Researcher: How can an antibody cover a largely helical surface where greasy side chains lie among charged ones, without burying a charge unpaired? Our target is the anti-sigma F factor antagonist.

Target sequence: MKIEFQKKSSALIVKIQGEIDHHCAAIIREKIEKEYQKSDTKNLVFDFEFVTFMDSSGIGMVIGRYKNVLAYGGKTAVVNANEKVSKIFQMAGMQKIIPQYQSVAEALQQMGGVKNAV

Starting Fv: VH: QVQLVQSGAEVKKPGSSVKVSCKASGGSLRDLIISWVRQAPGQGLEWMGWINIYAGLTNYAQKFQGRVIITADESSNTAYMELNSLKSEDTAVYYCAKEVLIFEDDDDGHYFSALGIWGQGTMVTVSS VL: DIVLTQTPLSLPVSLGDQASISCRSSQSLLQGFFGTFLHWYLQKPGQSPKLLIYKVSNRASGVPDRFSGSGSGTDFTLKISRVEAEDLGVYFCSQSLFSPPETFGAGTKLELK

Computed backbone of the complex, before any changes:
């Protein structure tokens, strides 16, 4: 499991490679919390391009970061998830609070302004 | 405590459209997820779609795709559901309801979604 | 779509009776350690539905303790230990795990004999 950070357009982009399971989820959470506090960003984007597997602990980690980001007035999005990971993420209606996009660029574009959902 | 107040009853002809309003009080609409549910006379409940203004998201049930438009106006703190090309089978009470978003504090990142606060309902009658 | 099957569709009772209503899901409603996304609503005559029980067994605010929910996976039960006049109406189960769409059972009408 590898994790990388990039700051872009007032968002922290978190790129994760490998499997997100019970053990890795706690490590990922700690690293994101430290980097988010350091950055002068409000928004968070998970780039799951190279995420091969995610269990309920990984989902909990993502929702926990959403809750923290929301407390600072920020938005959270997921990009580049494969079909298997995307389905897991849609369970329990999580697409209602954390949108999925096809790219980082698309996510940043959608986060850059207020849009009515029509 | 959030309250949802809906617009009054409407009588419509087949082929026309209806737009039902749902005004929130005691909280900002941007912090809510609003679902729309209908109930035909003597029938059960049927989910139509939802809106999350803060995230900029909507979703519609497949049955209503192409006929329903769910919108909101943050300045008036009001959500809307518009149903087009009305038929007699669209005669129903239309409800807006607030999703309950609960993050369980005994486990990190738990998410709970159910319809906790309901508007009073809007009767829409479609007849010739 | 997830089908929720309620039985019975009509439940005649006398006041003070114990009542039991079943809901069966076409698929498991359990999502790991997040719990089970099965809820119960009560619609009293002339009123909008109100949330009664969430996540199988948790009573919503203001719901008396004579209401209890139980079950797991695909099979769920709502019990009323002593039926009171204010409990009469139509009971719906619903699931929020799989969306779109969230789905409801057909309802169980609790009515006086």
């Amino acid at each position: 499991m590898k994790i990388e950070f990039q700051k872009k357009s007032s968002a922290l982009i978190v790129k994760i490679q490998g499997e997100i399971d019970h053990h890795c989820a706690a490590i990922i959470r700690e690293k994101i919390e430290k980097e988010y506090q350091k950055s002068d960003t409000k928004n968070l984007v998970f780039d799951f391009e190279f995420v091969t597997f995610m269990d309920s602990s990984g989902i909990g980690m993502v929702i926990g970061r959403y809750k923290n980001v929301l407390a600072y007035g920020g938005k959270t999005a997921v990009v580049n998830a494969n079909e298997k990971v995307s389905k897991i993420f849609q369970m329990a209606g999580m697409q209602k609070i954390i949108p999925q996009y096809q790219s980082v660029a698309e996510a940043l574009q959608q986060m850059g302004g207020v849009k009515n959902a029509v | 405590q959030v309250q949802l107040v809906q617009s009054g009853a409407e009588v419509k002809k087949p082929g026309s459209s209806v737009k039902v309003s749902c005004k929130a009080s005691g909280g900002s609409l941007r912090d809510l997820i609003i679902s729309w549910v209908r109930q035909a006379p003597g029938q059960g409940l049927e989910w139509m779609g939802w809106i999350n203004i803060y995230a900029g998201l909507t979703n519609y049930a497949q049955k209503f795709q192409g006929r329903v438009i769910i919108t909101a106006d943050e300045s008036s703190n009001t959500a809307y559901m518009e149903l087009n090309s009305l038929k007699s089978e669209d005669t129903a009470v239309y409800y807006c309801a607030k999703e309950v978003l609960i993050f369980e504090d005994d486990d990190d990142g738990h998410y709970f979604s159910a319809l906790g606060i309901w508007g009073q309902g809007t009767m829409v009658t479609v007849s010739s | 779509d997830i089908v929720l099957t309620q039985t019975p569709l009509s439940l005649p009772v006398s006041l003070g009776d114990q009542a039991s209503i079943s809901c069966r899901s076409s698929q498991s409603l359990l999502q790991g350690f997040f719990g089970t996304f099965l809820h119960w609503y009560l619609q009293k005559p002339g009123q909008s539905p109100k949330l009664l029980i969430y996540k199988v067994s948790n009573r919503a605010s203001g719901v008396p303790d004579r209401f209890s929910g139980s079950g797991s996976g695909t099979d769920f039960t709502l019990k009323i230990s002593r039926v009171e006049a204010e409990d009469l109406g139509v009971y719906f189960c619903s699931q929020s795990l799989f969306s779109p769409p969230e789905t409801f059972g057909a309802g169980t009408k609790l009515e006086l004999k």

Modeller: Every structure and binding effect here is computed, not measured. Numbering runs sequentially along each chain. Antibody residues are marked VH or VL; the rest are the target's.

Researcher: The starting design has no reliable placement, so its contacts are unknown. Consider VH p.Tyr54Ser, p.Leu57Arg and p.Tyr111His with VL p.Ser99Asn. Do they raise, lower or preserve predicted binding?

Modeller: They lower it. This more polar variant also lacks a reliable placement, so contacts offer no explanation.

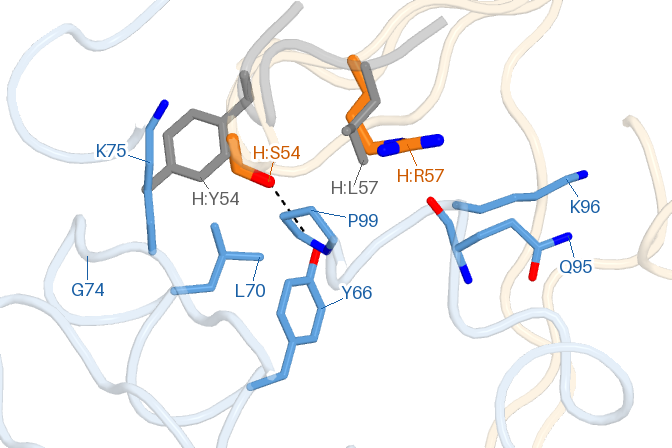
VH p.Tyr54Ser and p.Leu57Arg with target Leu70, Lys96 and Pro99; close-ups show old side chains gray, new ones orange and target residues blue. Only one of the repeated predictions is pictured each time, with dashes for its possible hydrogen bonds; the text counts only contacts that most of the models share.

Researcher: Would swapping the starting design for VH p.Trp50Ser, p.Ile51Lys and p.Gly109His with VL p.Leu97Asp improve our hit?

Modeller: No, a predicted setback. Hydrophobic side chains give way to polar ones, and the docking stays uncertain.

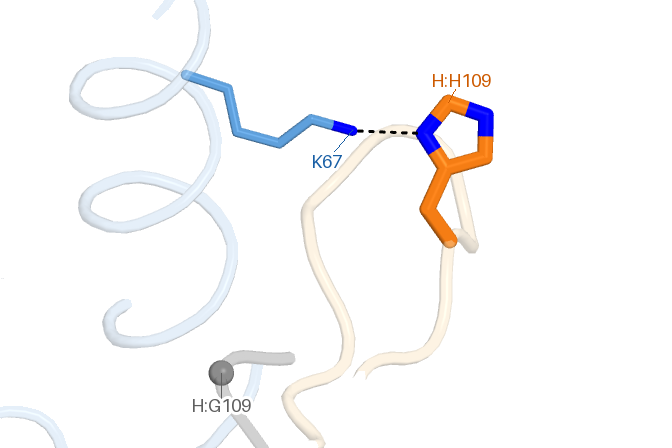
VH p.Gly109His with target Lys67, the old binder overlaid on the new pose.

Researcher: Any binding penalty from VH p.Ile53Tyr and p.Glu99Trp with VL p.Gln31Met and p.Pro100Thr?

Modeller: Yes, a computed penalty. The added aromatic bulk brings no dependable interface.

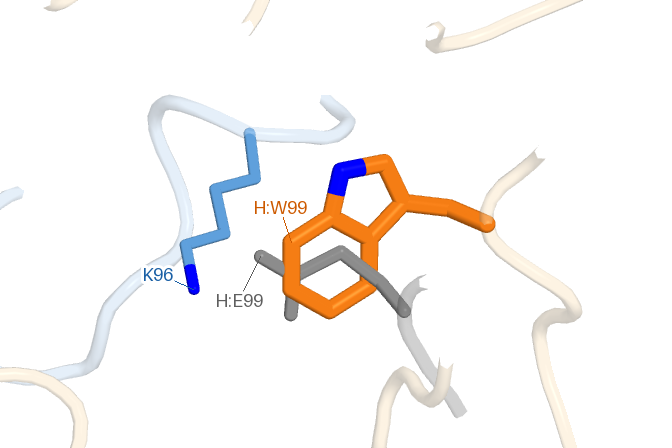
VH p.Glu99Trp with target Lys96.

Researcher: Is it true that VH p.Ile51Val, p.Asn52Tyr and p.Tyr111Ile with VL p.Leu97Tyr would leave binding unaffected?

Modeller: No, predicted binding drops, again without trustworthy contacts to interpret.

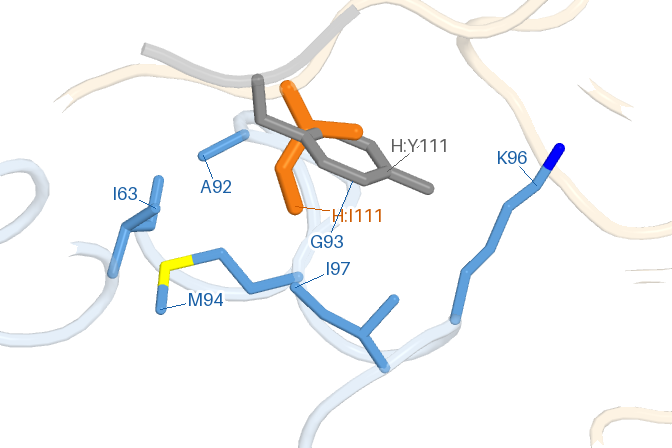
VH p.Tyr111Ile with target Ile63, Gly93 and Ile97.

Researcher: Consider VH p.Gly56Asp, p.Leu57Phe and p.Gly109Ser with VL p.Phe33Leu. Does binding rise, fall or hold?

Modeller: It falls in the prediction. The pose remains unresolved, and we keep the starting design.

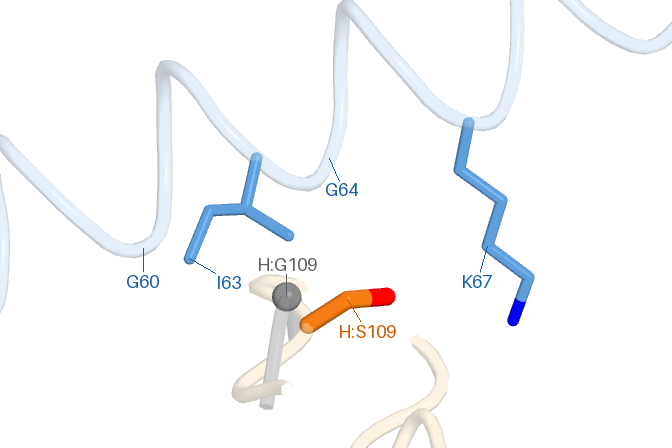
VH p.Gly109Ser with target Gly60, Ile63 and Gly64.

Researcher: Would VL p.Phe98Pro alone, in CDR-L3, improve our hit?

Modeller: Yes, a predicted improvement, and it becomes the current lead. A credible pose emerges, with VL Pro98 against target Met91 and Gly93 and its backbone hydrogen-bonded to Gln95. Proline is compact and restricts the backbone, so it may shape the loop to fit where phenylalanine cannot.

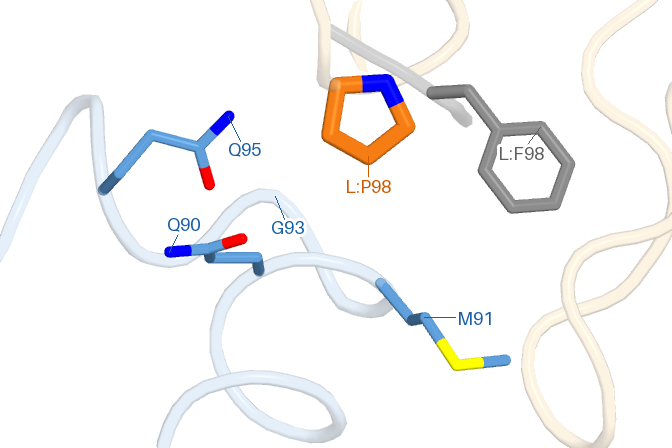
VL p.Phe98Pro with target Met91, Gly93 and Gln95.

Researcher: Any penalty from VH p.Tyr54Met, p.Glu99Trp, p.Glu104Gln and p.Asp107Leu? VH Tyr54 rests against target Tyr66, Leu70 and Lys75 and hydrogen-bonds to the Gly74 backbone. VH Glu99 and Asp107 form salt bridges with target Lys96 and Arg29 respectively, while VH Glu104 grazes Lys67.

Modeller: Yes, a predicted penalty, and the pose becomes unreliable. Stripping acids that face basic residues plausibly hurts, as might losing the tyrosine hydroxyl, but their effects cannot be separated.

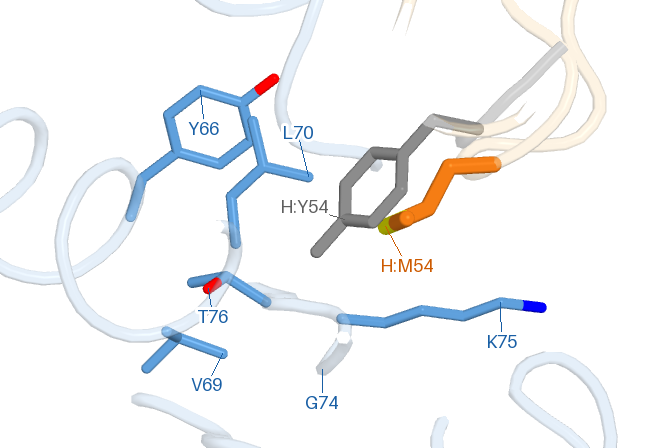
VH p.Tyr54Met with target Tyr66, Leu70, Gly74 and Lys75.

Researcher: VH Tyr111, in CDR-H3, lies against target Gly93, Lys96 and Ile97. Is it true that VH p.Tyr111Phe would leave binding unaffected?

Modeller: Yes, essentially unaffected in the model, so the current lead stays. The ring keeps Gly93 and Ile97 but loses Lys96, and VH Asp106 gains a salt bridge to Lys67. The hydroxyl appears dispensable.

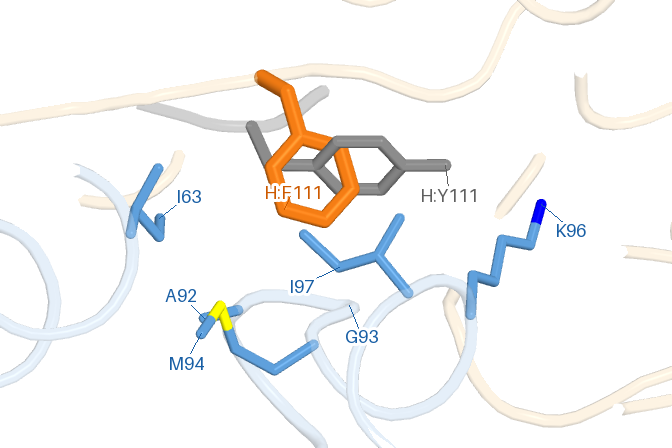
VH p.Tyr111Phe with target Gly93, Lys96 and Ile97.

Researcher: Consider VH p.Tyr111Phe together with VH p.Asp107Pro, p.Gly109Pro and p.His110Leu. VH Asp107 pairs with target Arg29, VH Gly109 brushes Gly60 and Ile63, and VH His110 has no lasting contact. Which way does binding go?

Modeller: Predicted binding rises greatly, and all four enter the current lead. VH Pro107 leans on Arg29, its backbone hydrogen-bonded to Arg65, while VH Asp108 takes over the Arg29 salt bridge. VH Pro109 covers Gly64, VH Leu110 meets Ile59, and VH Phe111 adds Ile63. The prolines probably stiffen CDR-H3, presenting nonpolar side chains to a helix whose glycines allow close approach. No single mutation can claim the gain.

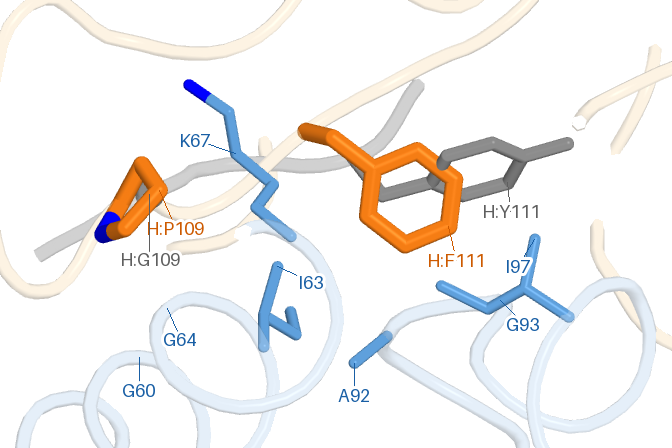
VH p.Tyr111Phe and p.Gly109Pro with target Ile63, Gly64 and Ile97.

Researcher: Would VH p.Arg30Tyr and p.Leu110Trp with VL p.Phe33Ile and p.Pro98Phe improve our hit? VH Arg30 hydrogen-bonds to the target Leu70 backbone, VH Leu110 touches Ile59, VL Phe33 touches Ser56, and VL Pro98 touches Gln90 and Met91.

Modeller: No, a large predicted setback, with no dependable pose left. Reversing the helpful proline is one suspect; tryptophan crowding the helix is another.

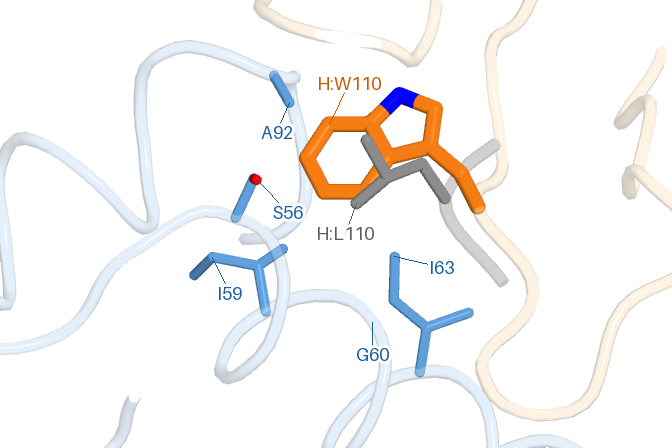
VH p.Leu110Trp with target Ile59, Gly60 and Ile63.

Researcher: Any penalty from VH p.Gly56Tyr, p.Pro107Tyr, p.Asp108Val and p.Leu110Phe? VH Gly56 skims target Lys115, VH Pro107 contacts Arg29 and Arg65, VH Asp108 forms salt bridges with both, and VH Leu110 meets Ile59.

Modeller: Yes, a heavy computed penalty. VH Tyr56 reaches Asn116 and Ala117, but VH Tyr107 disengages, VH Val108 keeps only Gly60, and VH Phe110 merely grazes Ile63. Losing the arginines' partner and the loop's close fit probably outweighs the peripheral gain.

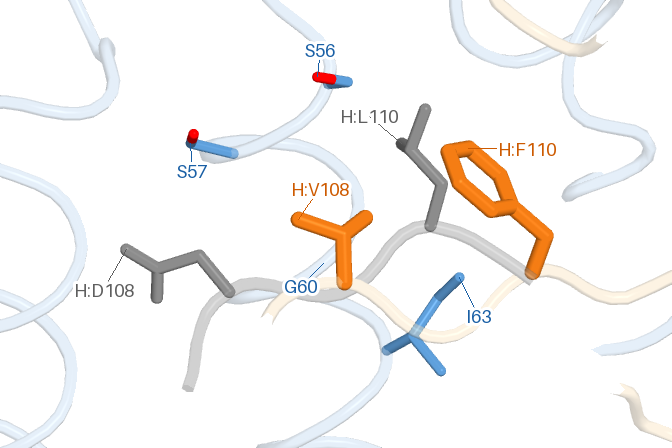
VH p.Asp108Val and p.Leu110Phe with target Gly60 and Ile63, the old binder overlaid on the new pose.

Researcher: VL Ser99 only brushes target Gln90. Is it true that VL p.Ser99Thr would leave binding unaffected?

Modeller: No, predicted binding drops sharply. The threonine has no stable contact, and VH Pro107 loses its hydrogen bond to Arg65, although other contacts appear, including VL Phe34 with Ile59. These changes do not readily explain so large a fall.

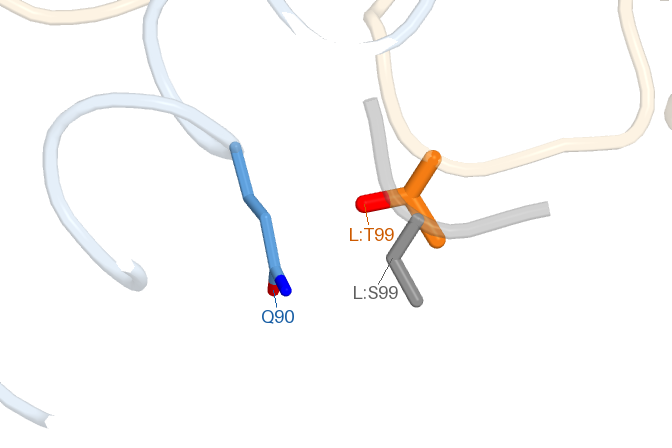
VL p.Ser99Thr with target Gln90.

Researcher: Consider VH p.Arg30Asn, p.Asp31Asn, p.Leu57Gln and p.Pro107Asp. VH Arg30 and, lightly, VH Asp31 touch target Leu70; VH Leu57 covers Lys96, Ile97 and Pro99; VH Pro107 adjoins Arg29 and Arg65. Is binding raised, lowered or preserved?

Modeller: Greatly lowered in the prediction, and the pose shifts. VH Asn31 hydrogen-bonds to Tyr66 and VH Gln57 to the Gln95 backbone, but the Ile97 contact there goes. VH Asp107 pairs with Arg29, while VH Asp108 loses that bridge, along with Gly60 and Met61. The new polar bonds apparently cannot replace the lost fit.

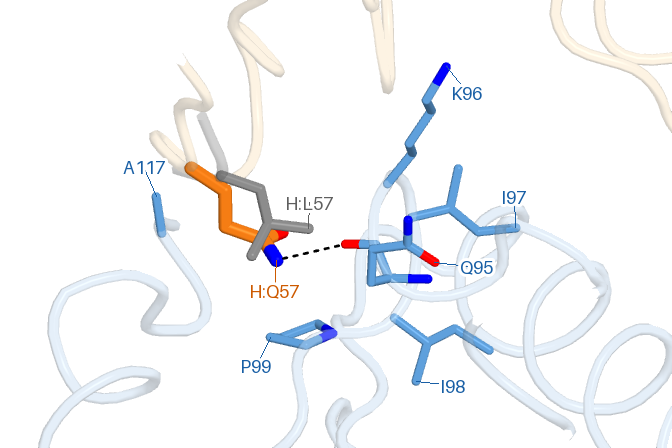
VH p.Leu57Gln with target Gln95, Ile97 and Pro99.

Researcher: Would VH p.Ile51Lys and p.Asn52Thr with VL p.Phe33Gln and p.Phe34Tyr improve our hit? VH Ile51 skims target Ala117, and VH Asn52 hydrogen-bonds to the Lys96 backbone. In CDR-L1, VL Phe33 touches Ser56, and VL Phe34 nestles against Ile88, Met91 and Ala92.

Modeller: No, a major predicted setback. VH Lys51 only grazes Val118, and VL Gln33 retains Ser56. VH Thr52 loses the hydrogen bond, and VL Tyr34 keeps only Ala92. Threonine may be too short, and a hydroxyl may suit that greasy patch poorly.

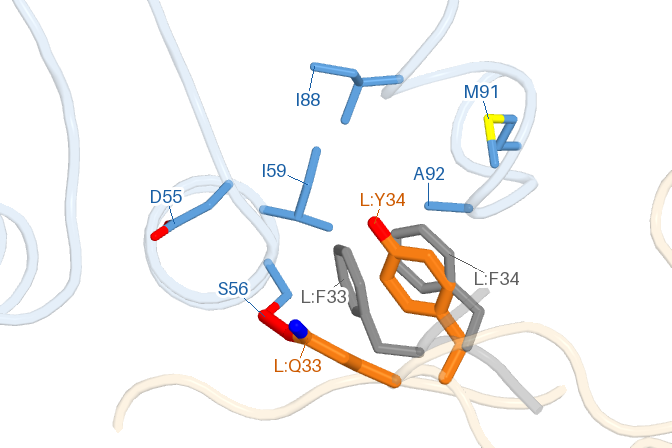
VL p.Phe34Tyr and p.Phe33Gln with target Ser56, Ile88, Met91 and Ala92.

Researcher: Any penalty from VH p.Arg30Glu and p.Asp108Met with VL p.Phe34Leu and p.Ser99Trp? The old residues engage, respectively, target Leu70, the Arg29 and Arg65 pair, the Ile88 patch and, faintly, Gln90.

Modeller: Yes, a large predicted penalty. VH Glu30 loses the backbone hydrogen bond, VH Met108 touches Ser57 and Gly60 but cannot pair with arginine, VL Leu34 misses Ile88, and VL Trp99 just brushes Met91. As with valine at VH 108, the missing charge is a likely contributor.

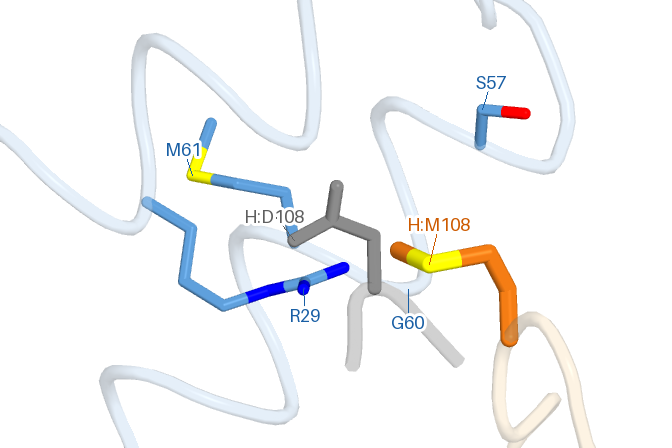
VH p.Asp108Met with target Arg29, Ser57 and Gly60, the old binder overlaid on the new pose.

Researcher: Is it true that VH p.Asp106Ser with VL p.Phe33Asp, p.Phe37Lys and p.Ala60Phe would leave binding unaffected? Only VL Phe33 has a persistent contact, with target Ser56.

Modeller: No, predicted binding rises, and all four join the current lead. VL Asp33 hydrogen-bonds to Ser56, VL Lys37 to the Met91 backbone, and VL Phe34 extends to Ser56 and Ile59. VH Ser106 and VL Phe60 make no regular contact, and VH Arg30 releases Leu70. Polar partners around the greasy patch probably help, though no mutation is isolated.

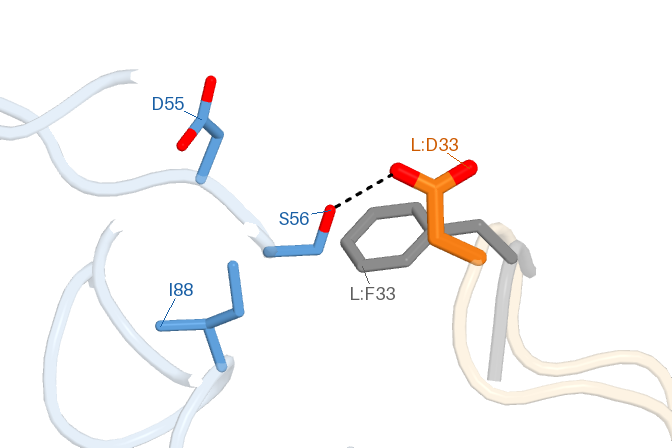
VL p.Phe33Asp with target Asp55 and Ser56.

Researcher: Consider VL p.Ser99Thr on this lead, where the serine has no sustained target contact. Does it raise, lower or preserve binding?

Modeller: It preserves predicted binding, so the current lead stays. Threonine also stays clear of the target, while the Met91 contact passes from VL Gln31 to VL Pro98. Its earlier cost seems to depend on the surrounding sequence.

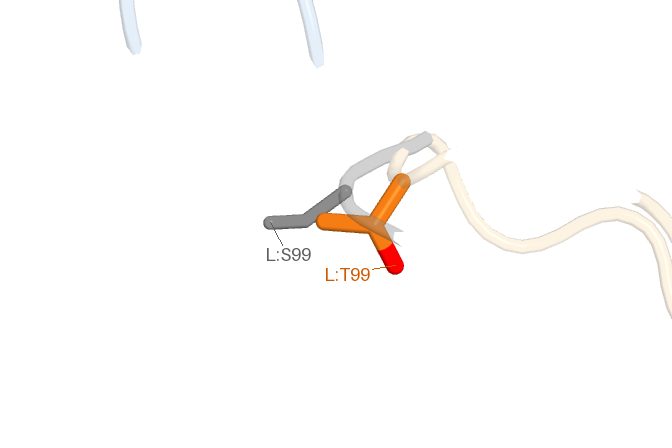
VL p.Ser99Thr, with no target residue near enough to draw.

Researcher: Which design is best overall?

Modeller: The current lead, predicted to bind far better than the start, with a confident interface. It carries VH p.Asp106Ser, p.Asp107Pro, p.Gly109Pro, p.His110Leu and p.Tyr111Phe, plus VL p.Phe33Asp, p.Phe37Lys, p.Ala60Phe and p.Phe98Pro.

Final Fv: VH: QVQLVQSGAEVKKPGSSVKVSCKASGGSLRDLIISWVRQAPGQGLEWMGWINIYAGLTNYAQKFQGRVIITADESSNTAYMELNSLKSEDTAVYYCAKEVLIFEDSPDPLFFSALGIWGQGTMVTVSS VL: DIVLTQTPLSLPVSLGDQASISCRSSQSLLQGDFGTKLHWYLQKPGQSPKLLIYKVSNRFSGVPDRFSGSGSGTDFTLKISRVEAEDLGVYFCSQSLPSPPETFGAGTKLELK

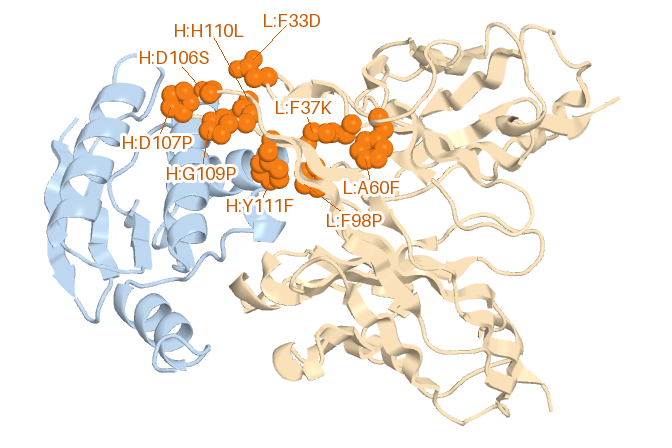
The final complex, target pale blue and binder pale orange, with side chains differing from the start as orange spheres.

Researcher: What does this target want from a binder?

Modeller: The predictions favor prolines at VL 98, VH 107 and VH 109, with nonpolar VH Leu57, Leu110 and Phe111 and VL Phe34 covering target Ile59, Ile63, Ile88, Met91 and Ile97. They favor acids facing its bases: VH Asp108 for Arg29 and Arg65, and VH Glu99 and VL Glu102 for Lys96. Hydrogen bonds from VH Asn52 and Tyr54 and VL Asp33 and Lys37 complete the interface.

They disfavor removing the acids at VH 99 and 108, putting bulky aromatics at VL 98 or VH 107 and 110, and adding polarity at VH 57 or VL 34. Only the VL 98 warning rests on an isolated mutation; the others are inferred from combinations.